# Designing an antibody against a possible actinomycete transcriptional regulator

The target was a possible transcriptional regulator from Actinomycetes, or perhaps a single domain of it.

Target sequence: MGGPSGVSERAFTRRFLREVGVSPAAWRLRARLLAAIPMLRSQPVTRVASTLGYASPAAFSFAFSREFGMAPSAAGRREDTHR

The binder was an antibody Fv, made of heavy and light variable domains.

Starting design: VH: EVQLVESGGGLVQPGGSLRLSCAASGFTVDTFLIHWVRQAPGKGLEWVASIFPILGRISYADSVKGRFTISADTSKNTAYLQMNSLRAEDTAVYYCARSPISVYYLALIYWGQGTLVTVSS VL: DIQMTQSPSSLSASVGDRVTITCRASQSIGNNLAWYQQKPGKAPKLLIYSASSLQSGVPSRFSGSRSGTDFTLTISSLQPEDFATYYCQQSSRSHSYPTTFGQGTKVEIK

Computed backbone of the complex, before any changes:
């Protein structure tokens, strides 16, 4: 008998694209970048990049900036007096 | 399925206030860029305001700054447009719209049906 | 402040015609331009994003192009369902994502 869904990976991906508007892989990558936002409020970019499994801080910063149109430092605005 | 449903439109006197709601389903408003766009009768599209809640980013068109306030309530999965000091030129159908999953593309893929606001004596 | 000048304001065309609509940005916006179709009583529908990328489910007779600050929407062979109003839209990629629409182009049957 088949797996829980009974649906091939390609059929699932096409249905996901139709219903969500991106591939499941792209959606998971976006979710990782969104998770970075609260972390950036309290942690340096280098630690956030490492924790989320990026090959380098530069790779993380590129992906983040491409997605959100701003550098990780701009998104991590602090609530202290030293902005 | 992604859906946006506007509500709260109606007839209001000049100087009055009205709150529009944009109820979302199929996604979480917190993690998307949401826009309000209006269209006066027989006229073109005019952007009004935007919110990206998780990034804490809000912007307004000059024509509404100081009078309108955009907000989101994640627990109700709803965005709002509070409209104060309404004027006749605010008469329009008000749409809410959502960005693609990637805001890199900066387009408005999903639109609600619109809600009519009429500002008249 | 970025202005989008859309032309023509209206045009008349026959089924099968090639239709061209243009938008000019008052300054460089890169490829941050989208095209929408709107029919009476309906919300706008996205056709083209990033100047030339076709949105999923949009017929291939629609195409977009850019030359500097001039952007073009082309319908290669007009169909009866294409009679509508078309809008261009630019968006800023900066921190708060402001946007501007062109004034629209109404495409009518000749």
């Amino acid at each position: 008998m088949g797996g829980p869904s009974g649906v091939s990976e390609r059929a699932f991906t096409r249905r996901f694209l139709r219903e969500v508007g991106v591939s499941p892989a792209a959606w998971r990558l976006r979710a990782r970048l969104l998770a970075a936002i609260p972390m950036l409020r309290s942690q340096p970019v280098t630690r956030v990049a490492s924790t989320l499994g990026y090959a380098s801080p530069a790779a993380f910063s590129f992906a983040f900036s491409r997605e959100f149109g701003m550098a990780p430092s701009a998104a991590g605005r602090r609530e202290d007096t030293h902005r | 399925e992604v859906q946006l449903v506007e509500s709260g439109g109606g007839l209001v006197q000049p100087g009055g206030s009205l709150r529009l709601s944009c109820a979302a389903s199929g996604f979480t408003v917190d993690t998307f860029l949401i826009h309000w766009v209006r269209q006066a009768p027989g006229k073109g599209l005019e952007w009004v305001a935007s919110i990206f809640p998780i990034l804490g980013r809000i912007s307004y068109a000059d024509s509404v700054k100081g009078r309108f306030t955009i907000s989101a309530d994640t627990s109700k999965n709803t965005a709002y447009l509070q409209m104060n000091s309404l004027r006749a030129e605010d008469t329009a159908v008000y749409y809410c719209a959502r960005s693609p999953i990637s805001v890199y593309y900066l387009a408005l893929i999903y639109w609600g049906q619109g809600t009519l606001v009429t500002v008249s004596s | 402040d970025i202005q989008m000048t859309q032309s023509p304001s209206s045009l008349s065309a026959s089924v099968g015609d090639r239709v061209t609509i243009t938008c000019r940005a008052s300054q460089s916006i890169g490829n941050n331009l989208a095209w929408y179709q709107q029919k009476p009583g309906k919300a706008p529908k996205l056709l083209i994003y990033s100047a030339s990328s076709l949105q999923s489910g949009v017929p291939s007779r629609f195409s977009g192009s850019r030359s500097g600050t001039d952007f073009t929407l082309t319908i290669s062979s007009l169909q009866p369902e294409d009679f509508a109003t078309y809008y261009c839209q630019q968006s800023s990629r900066s921190h708060s994502y402001p946007t501007t629409f062109g004034q629209g182009t109404k495409v009518e049957i000749k």

The site was largely helical, taking in R30, L34, I37, R41 and R66 to F68, along with loop residues such as V22 and M70. Target residues appear without a prefix, while H: and L: mark the binder's heavy and light chains, each numbered sequentially rather than by an antibody convention.

Nothing was measured experimentally; all structures and binding effects were computational predictions. Each design was built on and compared with the incumbent, the best design up to that point, which was initially the starting design.

## Design 1: H:I54M

The predicted affinity of H:I54M came out far behind the incumbent's. In CDR-H2, H:I54 had packed against I37 while its backbone hydrogen-bonded to R41. Methionine is also hydrophobic, but longer and more flexible. The variant could not be placed reliably on the target, so its contacts were unknown.

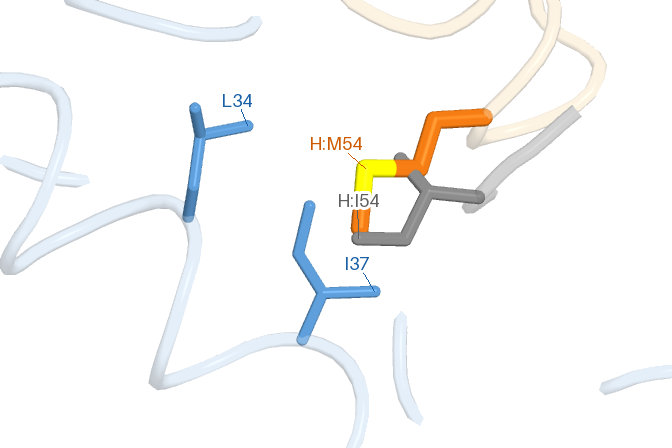
H:I54M beside L34 and I37, with the old side chain gray, the new one orange and target residues blue. Here and below, any dashes link polar atoms that lie close in one sampled model; the text follows the consensus of the predictions, so the two can differ.

## Design 2: H:T31I

With H:T31I, the binder was predicted to be neither tighter nor weaker. This CDR-H1 position still touched L34, but the pose shifted, and both it and H:I101 lost their backbone hydrogen bonds to R30. Meanwhile, H:R98 formed a salt bridge with E19 and H:S102 settled against R30. Gains and losses may have cancelled, and threonine was kept.

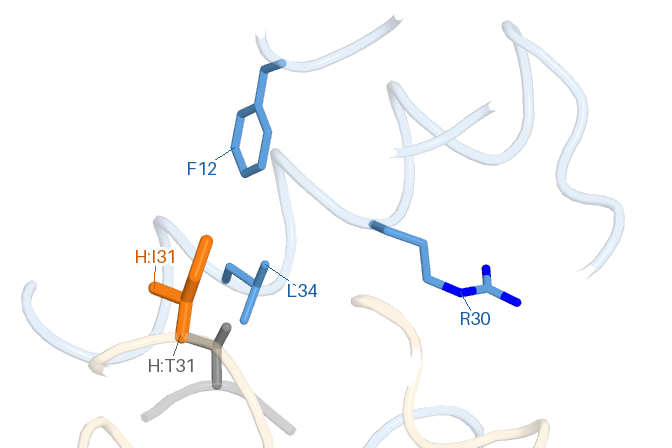
H:T31I with the target's F12, R30 and L34.

## Design 3: H:I101V

Computationally, H:I101V bound less favorably than the incumbent. In CDR-H3, isoleucine had rested on V22 and R30, with a backbone hydrogen bond to R30. Valine kept these contacts and added V20 and W27, so the contacts alone did not explain the decline. Being one carbon smaller, it may have filled the space less well.

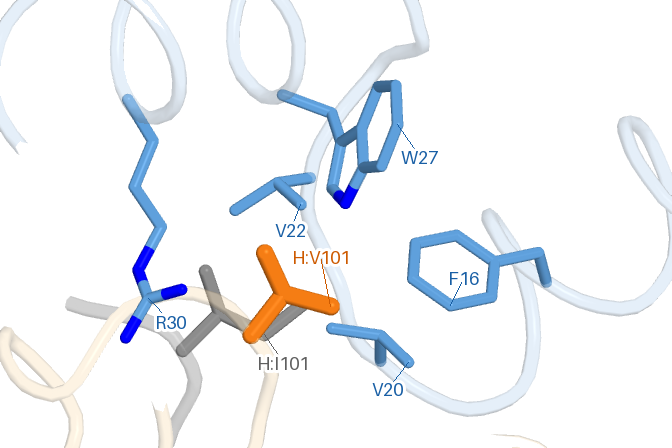
H:I101V among the target's F16, V20, V22, W27 and R30.

## Design 4: H:Y110I

Set against the incumbent, H:Y110I showed far inferior predicted binding. This CDR-H3 tyrosine had only grazed V20, and the variant had no dependable pose. So light a contact hardly explained the loss; the ring may have supported the loop's shape.

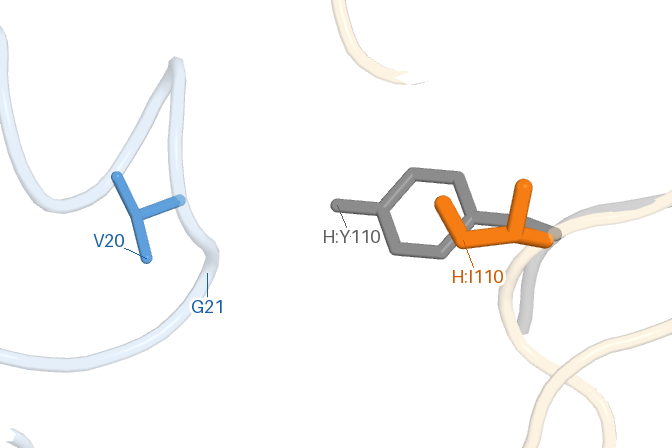
H:Y110I laid onto the incumbent's pose, near V20 and G21.

## Design 5: H:I101P

Modelling H:I101P suggested much poorer binding. No trustworthy complex emerged to show what became of isoleucine's contacts with V22 and R30. Proline restricts the backbone and offers little reach, so it may have disturbed both the packing and the hydrogen bond to R30.

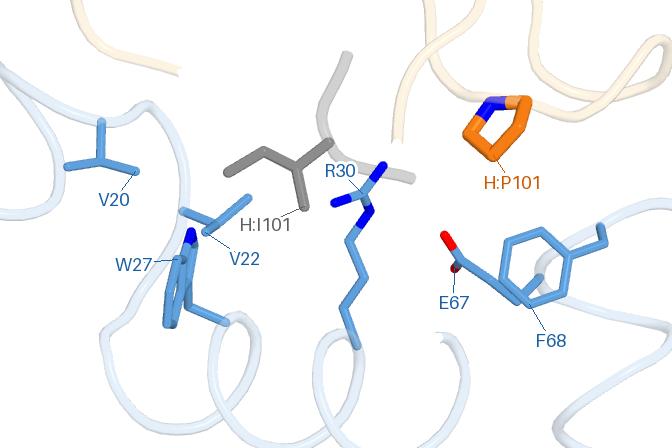
H:I101P laid onto the incumbent's pose, with V20, V22, W27, R30, E67 and F68.

## Design 6: H:R57E

For H:R57E, the computed change was a large decrease in binding. This CDR-H2 arginine had lain against M70 and hydrogen-bonded to the backbone of A74. The variant's placement was uncertain, but glutamate is shorter, oppositely charged and unable to donate a hydrogen bond, so it probably could not take over that role.

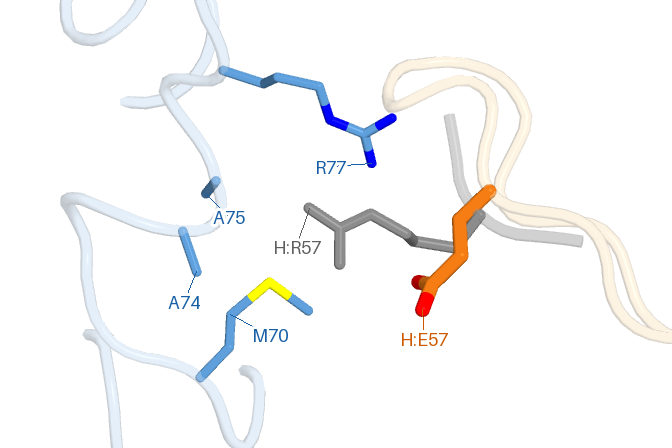
H:R57E laid onto the incumbent's pose, near M70, A74, A75 and R77.

## Design 7: H:F52L

The predicted affinity of H:F52L fell far behind the incumbent's. In CDR-H2, H:F52 had packed against the aromatic F68, whereas the leucine variant found no convincing pose. Hydrophobicity alone was apparently insufficient without the broad, flat ring.

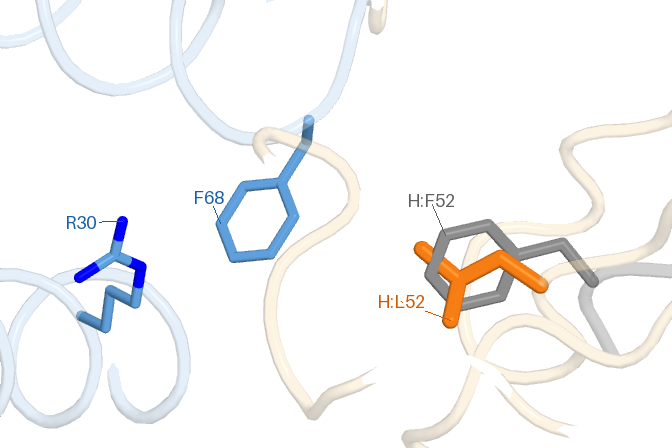
H:F52L with the target's R30 and F68.

## Design 8: H:L55E

Once H:L55E was introduced, the binder was expected to be much weaker. This CDR-H2 leucine had sat against a hydrophobic patch formed by I37, F68 and M70. The variant could not be positioned with confidence, plausibly because burying a carboxylate there would cost it the surrounding water.

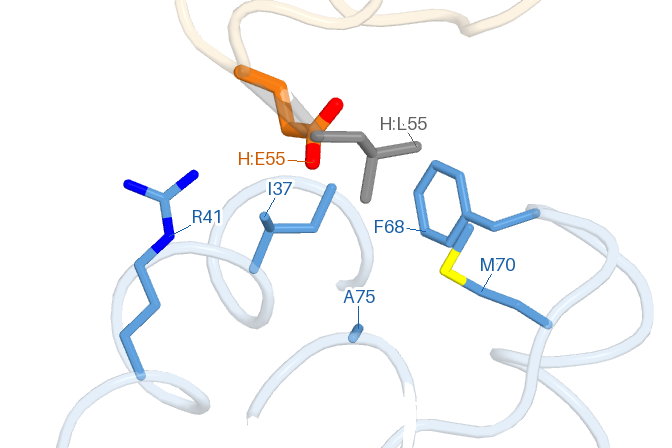
H:L55E among the target's I37, R41, F68, M70 and A75.

## Design 9: L:Y97F

Computationally, L:Y97F bound far less favorably than the incumbent. This CDR-L3 tyrosine had touched M70 and hydrogen-bonded to the backbone of F68. The variant gave no reliable complex. Since phenylalanine lacks only the hydroxyl, that hydrogen bond was probably important.

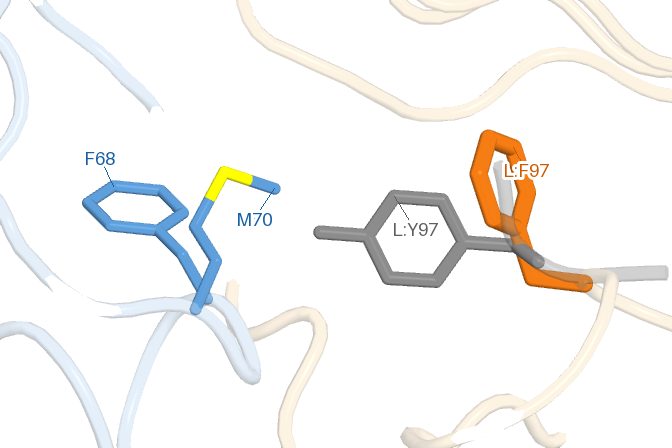
L:Y97F laid onto the incumbent's pose, beside F68 and M70.

## Design 10: L:S94N

Against the incumbent, the predicted binding of L:S94N was inferior. Serine and asparagine alike only brushed G69, but neighboring L:R93 lost its hydrogen bond to the backbone of R66. The larger side chain may have unsettled this part of CDR-L3.

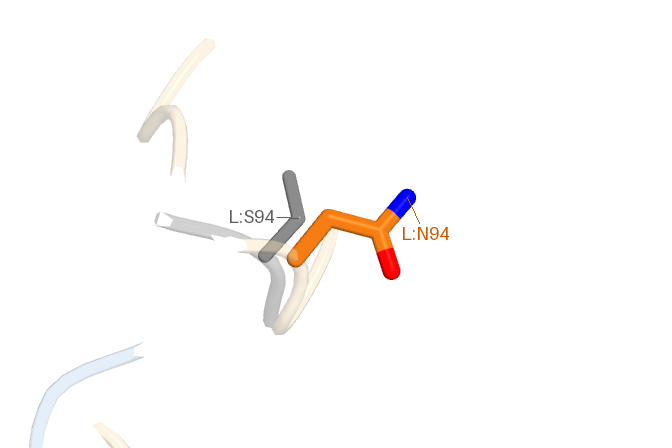
L:S94N with the old binder laid onto the new pose and no target residue close enough to draw.

## Design 11: H:I101F

Modelling H:I101F suggested better binding. Phenylalanine preserved isoleucine's packing on V22 and R30 and the backbone hydrogen bond to R30, and also reached W27. Valine had touched W27 too, so the likely advantage was fuller packing by a large nonpolar ring. This design became the incumbent.

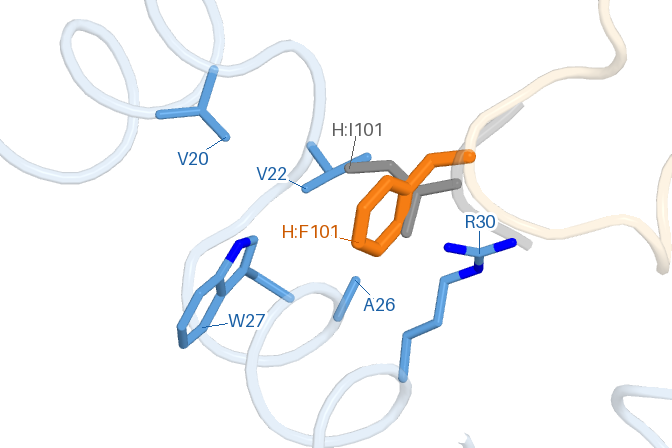
H:I101F among the target's V20, V22, A26, W27 and R30.

## Design 12: H:Y104V

H:Y104V brought essentially no change in computed binding. This CDR-H3 tyrosine had leaned on R66, and valine leaned on E67 instead. One contact seemed to substitute for the other, and the incumbent kept its tyrosine.

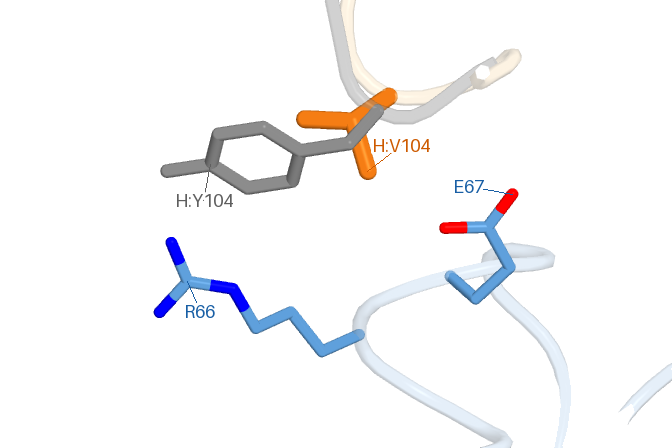
H:Y104V beside the target's R66 and E67.

## Design 13: L:S96P

The predicted affinity of L:S96P came out behind the incumbent's. In CDR-L3, serine's faint contact with T81 gave way to a proline with no lasting target contact. The pose moved, and L:H95 gained a backbone-to-backbone hydrogen bond with G69. Proline's rigidity may have cost more than that bond returned.

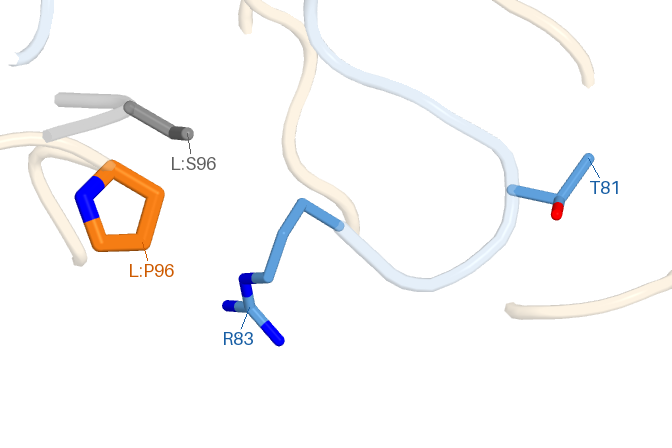
L:S96P near the target's T81 and R83.

## Design 14: L:S91G

With L:S91G, the binder was predicted to become tighter. Neither residue at this CDR-L3 position made sustained contact with the target, but the pose shifted. H:F101 gained packing on A26, while H:S102 exchanged its hydrogen bond to E67 for one to the backbone of R66 and packed against E67. Removing the side chain may have let the neighboring loops settle more favorably. This design, which also carried H:I101F, became the incumbent.

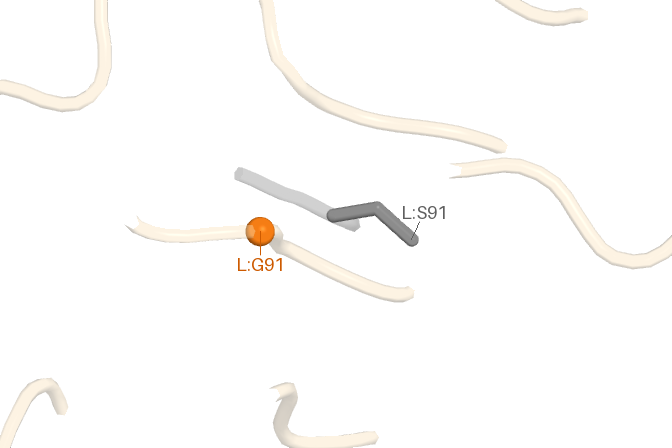
L:S91G, with no target residue close enough to draw.

## Design 15: H:F52H

Computationally, H:F52H bound far less favorably than the incumbent. Histidine replaced the ring that packed on F68 with a smaller, more polar one, and no credible pose resulted. Together with the leucine result, this suggested that the position needed both aromatic shape and nonpolar character.

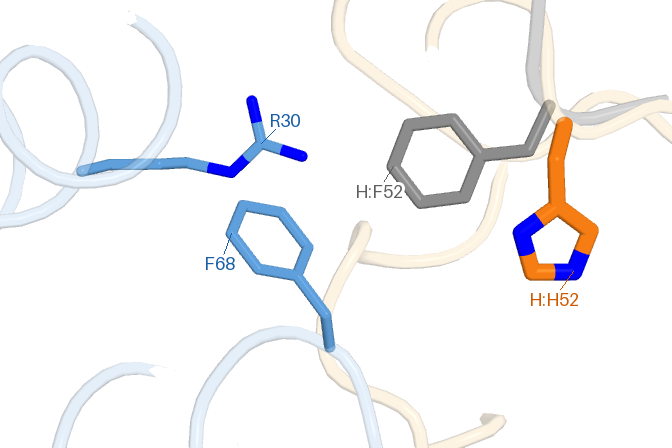
H:F52H laid onto the incumbent's pose, with R30 and F68.

## Design 16: H:I54M

Set against an incumbent now carrying H:I101F and L:S91G, H:I54M showed inferior predicted binding, though less severely than in Design 1. Methionine kept the contacts with I37 and R41 and extended to L34 and P38, while L:Y97 gained packing on F68. However, H:F32 lost its contact with R30, and H:S102 reverted to hydrogen-bonding with E67, giving up its packing there and its bond to R66. The longer side chain may have compromised the fit elsewhere.

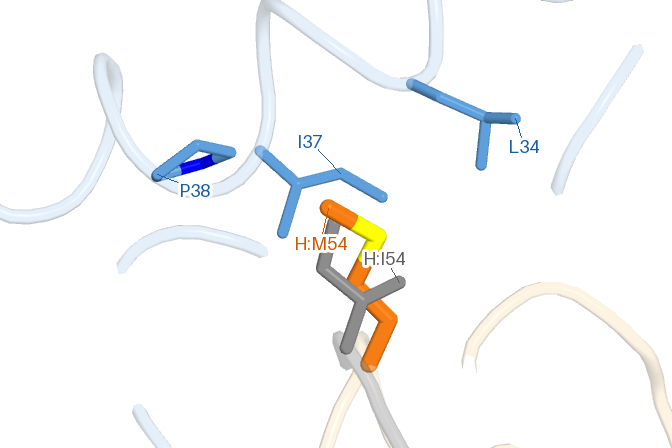
H:I54M beside the target's L34, I37 and P38.

## Design 17: H:F101Y

For H:F101Y, computed binding decreased sharply. Phenylalanine had nestled against V22, A26, W27 and R30, whereas the tyrosine variant had no secure placement. The added hydroxyl may have been too bulky or too polar for this pocket.

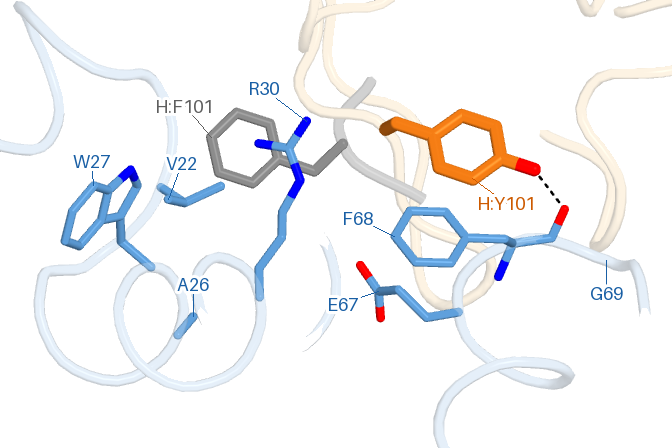
H:F101Y with the target's V22, A26, W27, R30, E67, F68 and G69.

## What the target wanted from a binder

The best design overall was Design 14, which carried H:I101F and L:S91G. It had a confidently modelled interface and was predicted to bind far better than the starting design.

Final design: VH: EVQLVESGGGLVQPGGSLRLSCAASGFTVDTFLIHWVRQAPGKGLEWVASIFPILGRISYADSVKGRFTISADTSKNTAYLQMNSLRAEDTAVYYCARSPFSVYYLALIYWGQGTLVTVSS VL: DIQMTQSPSSLSASVGDRVTITCRASQSIGNNLAWYQQKPGKAPKLLIYSASSLQSGVPSRFSGSRSGTDFTLTISSLQPEDFATYYCQQGSRSHSYPTTFGQGTKVEIK

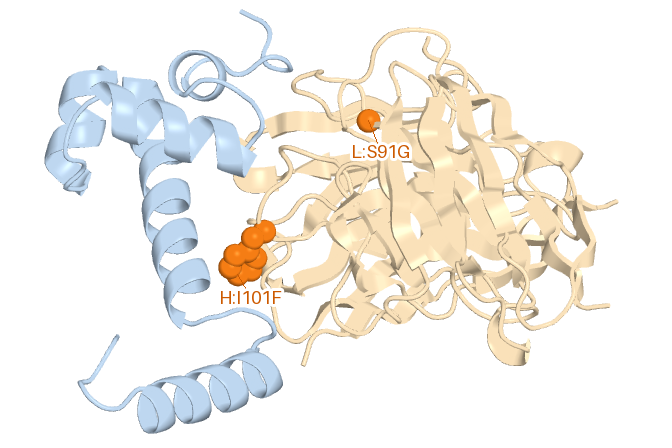
The final complex, with the target pale blue, the binder pale orange and the side chains that differ from the start as orange spheres.

The predictions favored close nonpolar packing in two regions. In the pocket formed by V22, A26, W27 and R30, phenylalanine at H:101 did better than isoleucine, while valine, proline and tyrosine were setbacks. Across I37, F68 and M70, they favored an aromatic, nonpolar H:F52, a branched H:I54 and an uncharged H:L55.

They also favored keeping the hydrogen-bond donors that met the target's backbone, H:R57 at A74 and L:Y97 at F68. Away from the main contacts, glycine was preferred at L:91, as were the original H:Y110, L:S94 and L:S96. H:31 and H:104 each tolerated the one replacement tried.

The predictions argued against adding charge or polarity to the hydrophobic patches, and against proline at either loop position tested. They also cautioned against judging a side chain by how many residues it touched, since H:I101V and H:I54M both widened their contacts yet lost predicted affinity.